The target was D,D-heptose 1,7-bisphosphate phosphatase, an enzyme of bacterial heptose biosynthesis. The site on its surface centered on a helix bearing tyrosine, alanine and histidine side chains, bordered by loops and the N-terminal segment.

Target sequence: MSCSIVSVSSAPRNAVTHTPGRQPCVFFDRDGVFNTTDGFVNSPEDLDRQLMPQAVEALARLSRETEAKLVLVTNQGGVGYGKMTPQQAEAILERLEERVEAAGGHFDAIYYCPNRKDEQAPDGQVSARKPEAGMFYAAAHDFGSSIDLADSYMVGDMTTDIAAGENSTRDMTTILLDTGMGGKDGHANVPADQHFADLSAAVDWLIPQLKR

The starting design, a 94-residue minibinder: RRKPGEDDPERFMLFALAMRALANDDDDDDDETKKLRKKLREQRDDIANIRPSEDARRVAALLSKAKMSKKEKKEALELLLRVIEKEKEEEEKQ

In silico complex, binder last:
């Protein structure tokens, strides 16, 4: 039961799953990347209040200027702890998607893990909850030959995000932002490959990487 | 609304276990095991297409163990490769 991964945006937006060759994917955390962590986000209204407009604009630039798949991977343990329903967690993610789309950007997929921190995956299965890599593998499975995790990036604000990217494959490029927890969560001892002040700075760097 | 693997949960489970097993080299891998991991990393599409079978379930069972000996790890990877090869042979007959 607890190897739970939920896709909110269930289909790739374009039919590139049959396109020859693999594309890079940029994976993002939500909290500390798109919204502040100053308070809880338990409703779409909370998301609106805590949204970082510069991060939304940065994602829109990335959408416009590259062909990369853009995928959100987020732990939402509030569901497992009973702080919100799955429907509420999904409504929050849909609100973020709406704000991104209003700015001219998009996510190709959104995955969240509802499990509590202390839940274990059944029967030795791969857990979806970061720092385990289950959501990355879900994206790789769903997109098939359209993405290659080894050519992909993970952007987060916590060391658990960095560890999740590295656990998925050692070749993933990990990017730590100073927003949110700024890597000071203390949960993992793994250095990121790149460090930037915020998503806007990360995207400035990513765009030329993704155009090669 | 949809959980990953909901359409084909057995395929996803094996895929995820295989990807975890291939994510990194182990410090104690011998040269043959390292070559096997590298070969299998190049066949991710084939791994994603493995159909449920008794052999596929055996691979999944081996790869889900909390701790595997060096011999068990090598055996699991060898079996995974054989399952891929059987799938390719069956596809050629069709």
């Amino acid at each position: 039961m607890s190897c739970s991964i939920v896709s909110v945006s269930s289909a790739p937006r374009n039919a590139v799953t049959h396109t020859p060759g693999r594309q890079p994917c940029v994976f993002f955390d939500r909290d500390g990347v798109f919204n502040t962590t100053d308070g809880f986000v338990n409703s779409p209204e909370d998301l609106d209040r805590q949204l970082m407009p510069q991060a939304v604009e940065a994602l829109a630039r990335l959408s416009r200027e590259t062909e990369a798949k853009l995928v959100l991977v987020t732990n939402q343990g509030g569901v497992g702890y009973g702080k919100m329903t799955p429907q509420q967690a999904e409504a929050i993610l849909e609100r973020l998607e709406e704000r991104v789309e209003a700015a001219g950007g998009h996510f190709d997929a959104i995955y969240y893990c509802p499990n509590r921190k202390d839940e274990q995956a059944p029967d030795g299965q791969v857990s979806a909850r970061k720092p385990e890599a289950g959501m990355f593998y879900a994206a790789a499975h769903d997109f098939g030959s359209s993405i290659d995790l080894a050519d992909s990036y993970m952007v987060g604000d916590m060391t658990t995000d960095i560890a999740a990217g590295e656990n998925s494959t050692r070749d993933m490029t990990t990017i730590l932002l100073d927003t949110g927890m700024g890597g000071k969560d203390g949960h993992a001892n793994v250095p990121a490959d790149q460090h930037f002040a915020d998503l806007s700075a990360a995207v400035d760097w990513l765009i030329p990487q993704l155009k090669r | 609304r949809r959980k990953p693997g909901e359409d084909d949960p057995e395929r996803f489970m094996l895929f995820a276990l295989a990807m975890r097993a291939l994510a990194n080299d182990d410090d104690d891998d011998d040269d043959e095991t390292k070559k096997l991991r590298k070969k299998l990393r190049e066949q991710r599409d084939d791994i994603a297409n493995i159909r449920p079978s008794e052999d596929a379930r055996r691979v999944a069972a081996l790869l889900s163990k909390a701790k595997m000996s060096k011999k068990e790890k090598k055996e699991a990877l060898e079996l995974l490769l054989r399952v891929i090869e059987k799938e390719k042979e069956e596809e050629e007959k069709q």

All structures and effects described here came from computational prediction, and none was measured.

In the starting model, the binder's first helix laid F12, F15, A16 and M19 against the target helix that carries Y137, A138, A140 and H141. The binder's N-terminal loop ran beside target I5 and S7, and salt bridges lay around the rim. This design served as the first template, meaning the best design so far, from which each variant was made.

The first variant carried M19I, at a position in the binder's first helix that rested against target Y137. The mutation was expected to weaken binding greatly, and no reliable complex emerged. Isoleucine is also hydrophobic, but it is shorter than methionine and branches near the backbone, so it may have been unable to reach the ring in the same way.

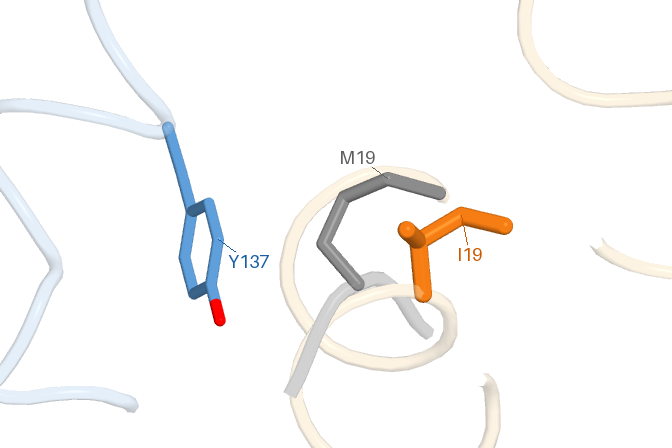
M19I is overlaid on the template's pose near target Y137, with the old side chain gray, the new one orange and target residues blue. Dashes in these pictures mark polar contacts in a single prediction; a bond that most other predictions lack is treated as absent in the text.

R11S and F12Y were made together in the same helix. Binder R11 only grazed target H141, whereas F12 nestled against target Y137, A138 and H141. Relative to the template, the pair sharply weakened the predicted association, leaving the binder's placement uncertain. A tyrosine hydroxyl can be costly to bury without a partner, though the effects of the two mutations could not be separated.

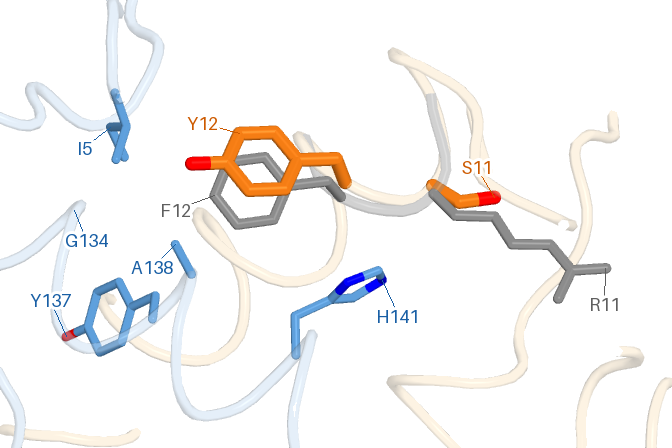
R11S and F12Y are overlaid on the template's pose near target Y137, A138 and H141.

The next variant combined R1E with F15M. Binder R1, in the N-terminal loop, shared a backbone hydrogen bond with target S7, while F15 lay against target Y137, A140 and H141. With these mutations, the binder was predicted to hold the target far less firmly, and it found no convincing position. Either the charge reversal or the loss of a broad aromatic face could have been responsible.

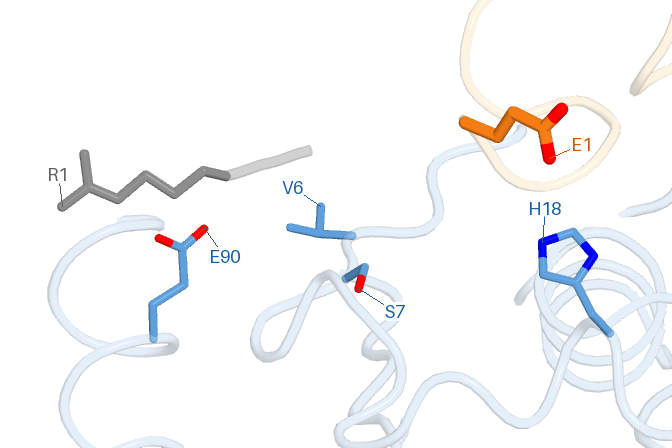
R1E is overlaid on the template's pose beside target V6, S7, H18 and E90.

D45S replaced an aspartate in the binder's second helix that formed a salt bridge with target R22. In the prediction, this variant performed on par with the template and was not kept. The serine made no consistent contact, and binder R44 lost both its salt bridge to target D148 and its proximity to the like-charged target R22. These rim interactions may have contributed little, or lost attraction and relieved repulsion may have canceled out.

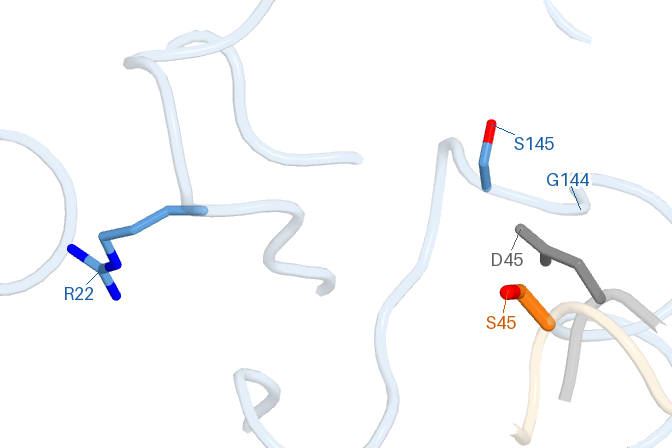
D45S is shown with target R22, G144 and S145.

P4N changed the proline in the binder's N-terminal loop that sat against target I5, Y111 and A138. It was expected to weaken binding severely, and the resulting model was too uncertain for contacts to be assigned. Proline offers a nonpolar ring and restrains the backbone, and a flexible, polar asparagine probably supplied neither benefit.

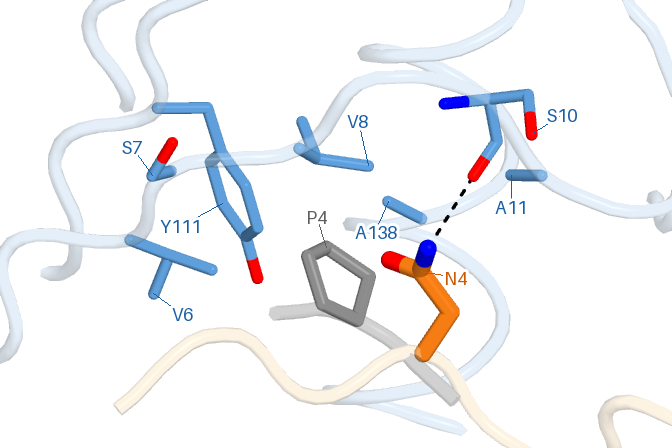
P4N is shown with target residues including S7, Y111 and A138.

R1T was then paired with R20N. Binder R1 had its backbone bond to target S7, and R20, in the first helix, hydrogen-bonded to the backbone of target G124 while leaning on V126. Compared with the template, the pair greatly weakened the computed association, with no dependable bound arrangement. Asparagine may have been too short to replace arginine at position 20, although R1T could also have contributed.

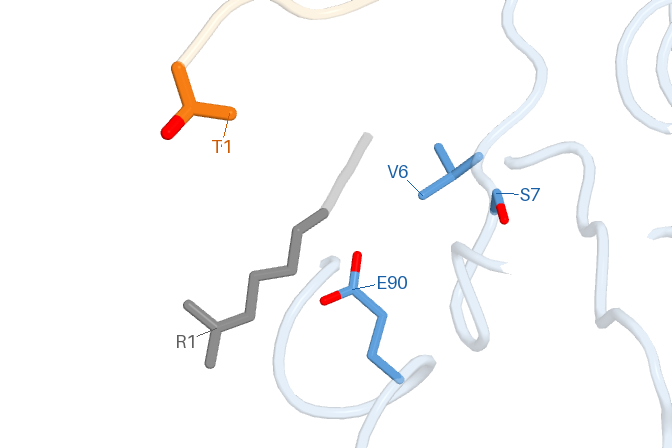
R1T is overlaid on the template's pose near target V6, S7 and E90.

R20V, made alone, replaced the same arginine beside target G124 and V126. With it, the modeled binder held the target much less firmly and could not be placed with confidence. Valine has neither arginine's reach nor a side-chain hydrogen bond donor, which suggested that hydrophobic character alone was not enough beside this target loop.

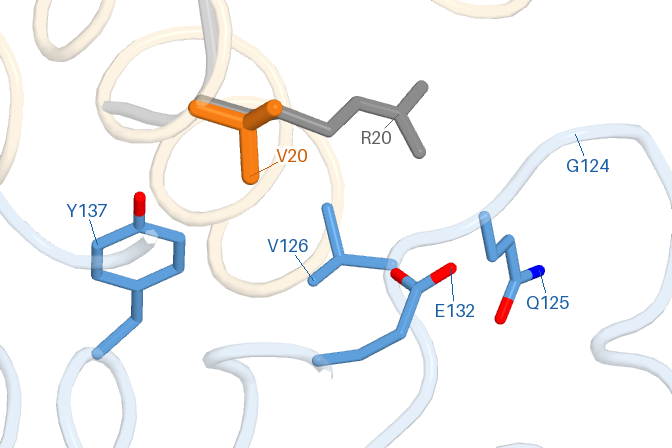
R20V is overlaid on the template's pose near target G124, V126 and Y137.

Another variant joined F12Y, at the ring touching target Y137, A138 and H141, with R20F, at the arginine touching target G124 and V126. It was predicted to perform far worse than the template and gave no trustworthy interface. Phenylalanine could not donate arginine's hydrogen bond, but F12Y had also appeared in an earlier poor variant, so either mutation might have been at fault.

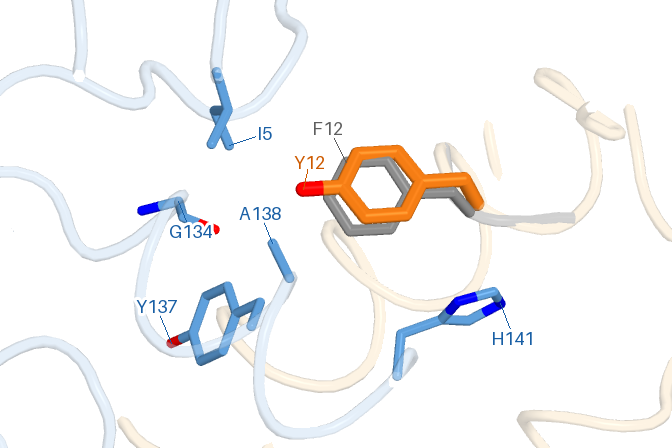
F12Y is overlaid on the template's pose among target I5, G134, Y137, A138 and H141.

R11K exchanged one positive side chain for another where the binder brushed target H141. It was expected to leave binding about as it was, and the template stayed unchanged. The lysine had no persistent partner on the target, consistent with a position at the margin of the interface.

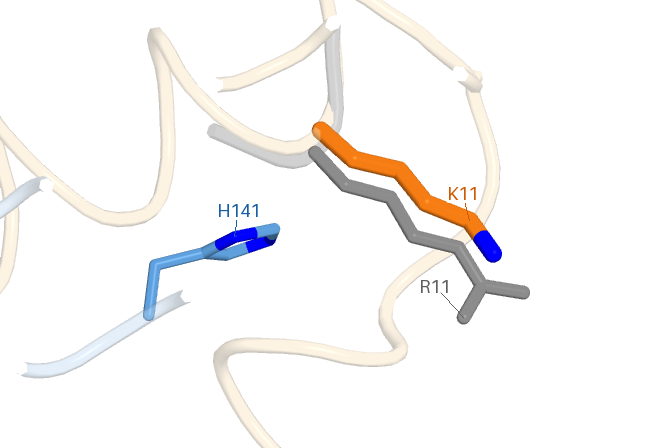
R11K is shown beside target H141.

A23P altered an alanine near the end of the binder's first helix, whose backbone hydrogen-bonded to that of target R170. Relative to the template, it strongly weakened the predicted association, and no credible complex remained. Proline lacks an amide hydrogen and disrupts helices, so it probably distorted the backbone at this contact.

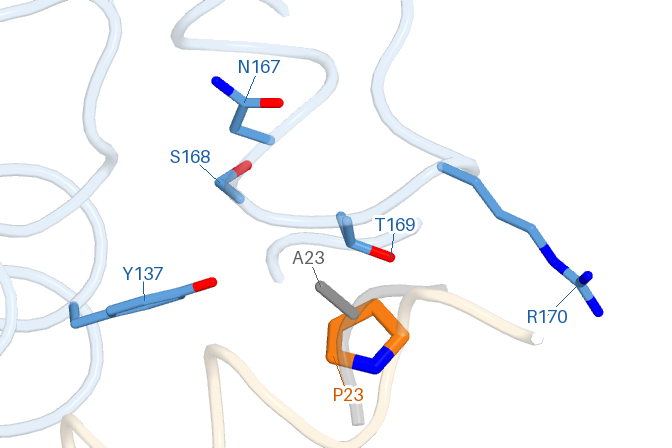
A23P is overlaid on the template's pose near target N167, S168, T169 and R170.

F12Y was next combined with A16Y. Binder F12 contacted target Y137, A138 and H141, and A16, a helical turn along, was tucked against target V126 and Y137. With both tyrosines, the binder was computed to hold the target far less firmly, without a well-defined position. A large ring may have overfilled the space at position 16, but F12Y again prevented a clean attribution.

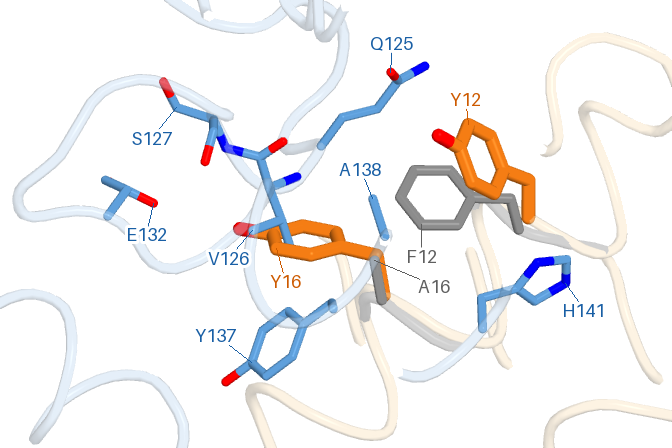
F12Y and A16Y are overlaid on the template's pose near target V126, Y137, A138 and H141.

A23G removed the methyl group from the binder residue that shared a backbone bond with target R170. The variant performed far worse than the template in the prediction, and its contacts could not be read reliably. Glycine can make the same backbone bond, so a plausible cause was a looser helix end or the loss of side-chain surface.

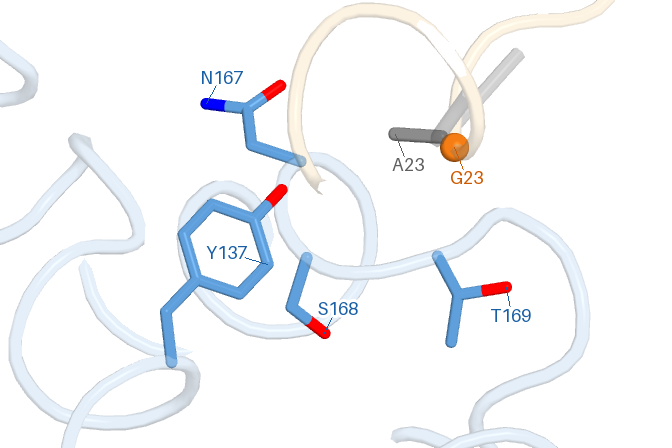
A23G is overlaid on the template's pose near target Y137, N167, S168 and T169.

A23Y put an aromatic side chain on that same alanine position, at the backbone contact with target R170. The mutation was expected to improve binding, and this variant became the template. The tyrosine lay against target L149, A150 and T169, hydrogen-bonded to D148 and made a backbone hydrogen bond with T169.

The surrounding contacts shifted too. Binder N24 gained a hydrogen bond to the backbone of target N167, and binder D27 and R41 formed salt bridges with target R170 and D171, respectively. Binder R44 lost its bridge to target D148 and its closeness to target R22. Tyrosine probably suited this spot because its ring covered surface beyond alanine's reach while its hydroxyl found a polar partner.

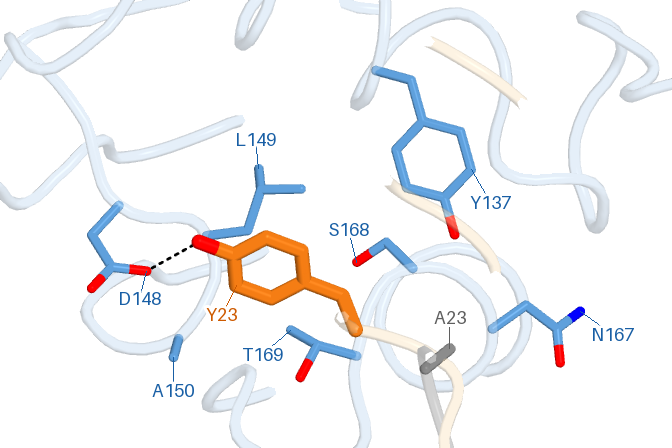
A23Y is shown with target residues including D148, L149, A150 and T169.

On the template carrying A23Y, R11G removed a first-helix side chain that had no lasting contact with the target. Relative to that template, it strengthened the predicted association and was carried forward. The glycine made no lasting contact either, so the contacts did not explain the gain.

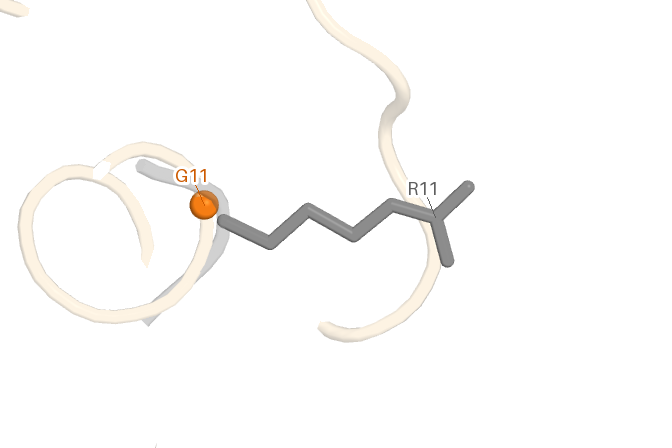
R11G is shown with no target residue near enough to be drawn.

A16V and D27Q were then added together. Binder A16 touched target V126 and Y137, and D27, in the loop after the first helix, formed a salt bridge with target R170. With this pair, the binder was predicted to hold the target more firmly, and the variant became the template. V16 kept alanine's partners and also reached target M1, while Q27 rested against target R170 without the charge pairing. Binder R2 gained packing and a backbone hydrogen bond with target I5. Valine's modest extra bulk may have filled a gap, but neither mutation was tested alone.

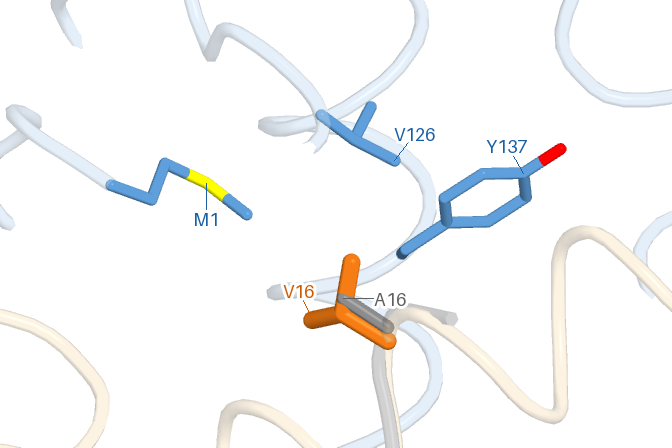
A16V is shown with target M1, V126 and Y137.

This variant, carrying R11G, A16V, A23Y and D27Q, was the best overall. It was predicted to bind far better than the starting design, with a confidently modeled interface.

Its sequence: RRKPGEDDPEGFMLFVLAMRALYNDDQDDDDETKKLRKKLREQRDDIANIRPSEDARRVAALLSKAKMSKKEKKEALELLLRVIEKEKEEEEKQ

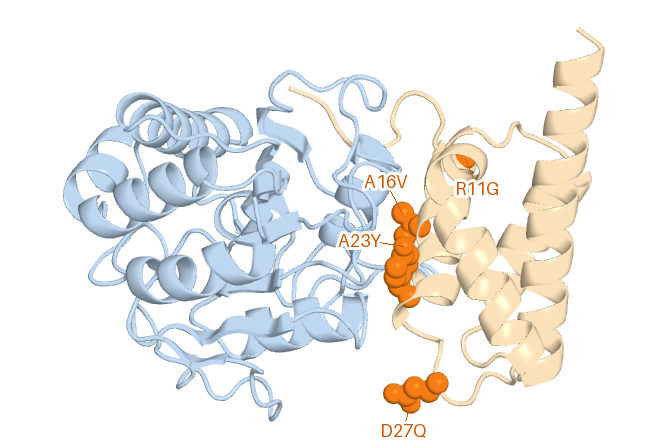
The final complex is shown with the target pale blue, the binder pale orange and the side chains that differ from the start as orange spheres.

For this target, the predictions favored a binder helix with a nonpolar face against target Y137, A138, A140 and H141. That face had phenylalanines at 12 and 15, a small hydrophobic residue at 16 and a long, flexible methionine at 19. Around it, they favored proline at 4 against target I5 and Y111, arginine at 20 reaching the backbone of target G124, and tyrosine at 23 combining packing on target L149 and T169 with a hydrogen bond to D148. Glycine was preferred at binder position 11 for no evident reason, and the salt bridges from binder positions 27 and 45 appeared dispensable.

The predictions disfavored shorter, branched side chains at binder positions 19 and 20, asparagine at 4, and helix-breaking proline or glycine at 23. Tyrosine at 12 or 16, methionine at 15 and replacements of binder R1 occurred only in poorly performing pairs, so the case for avoiding each of them was less certain.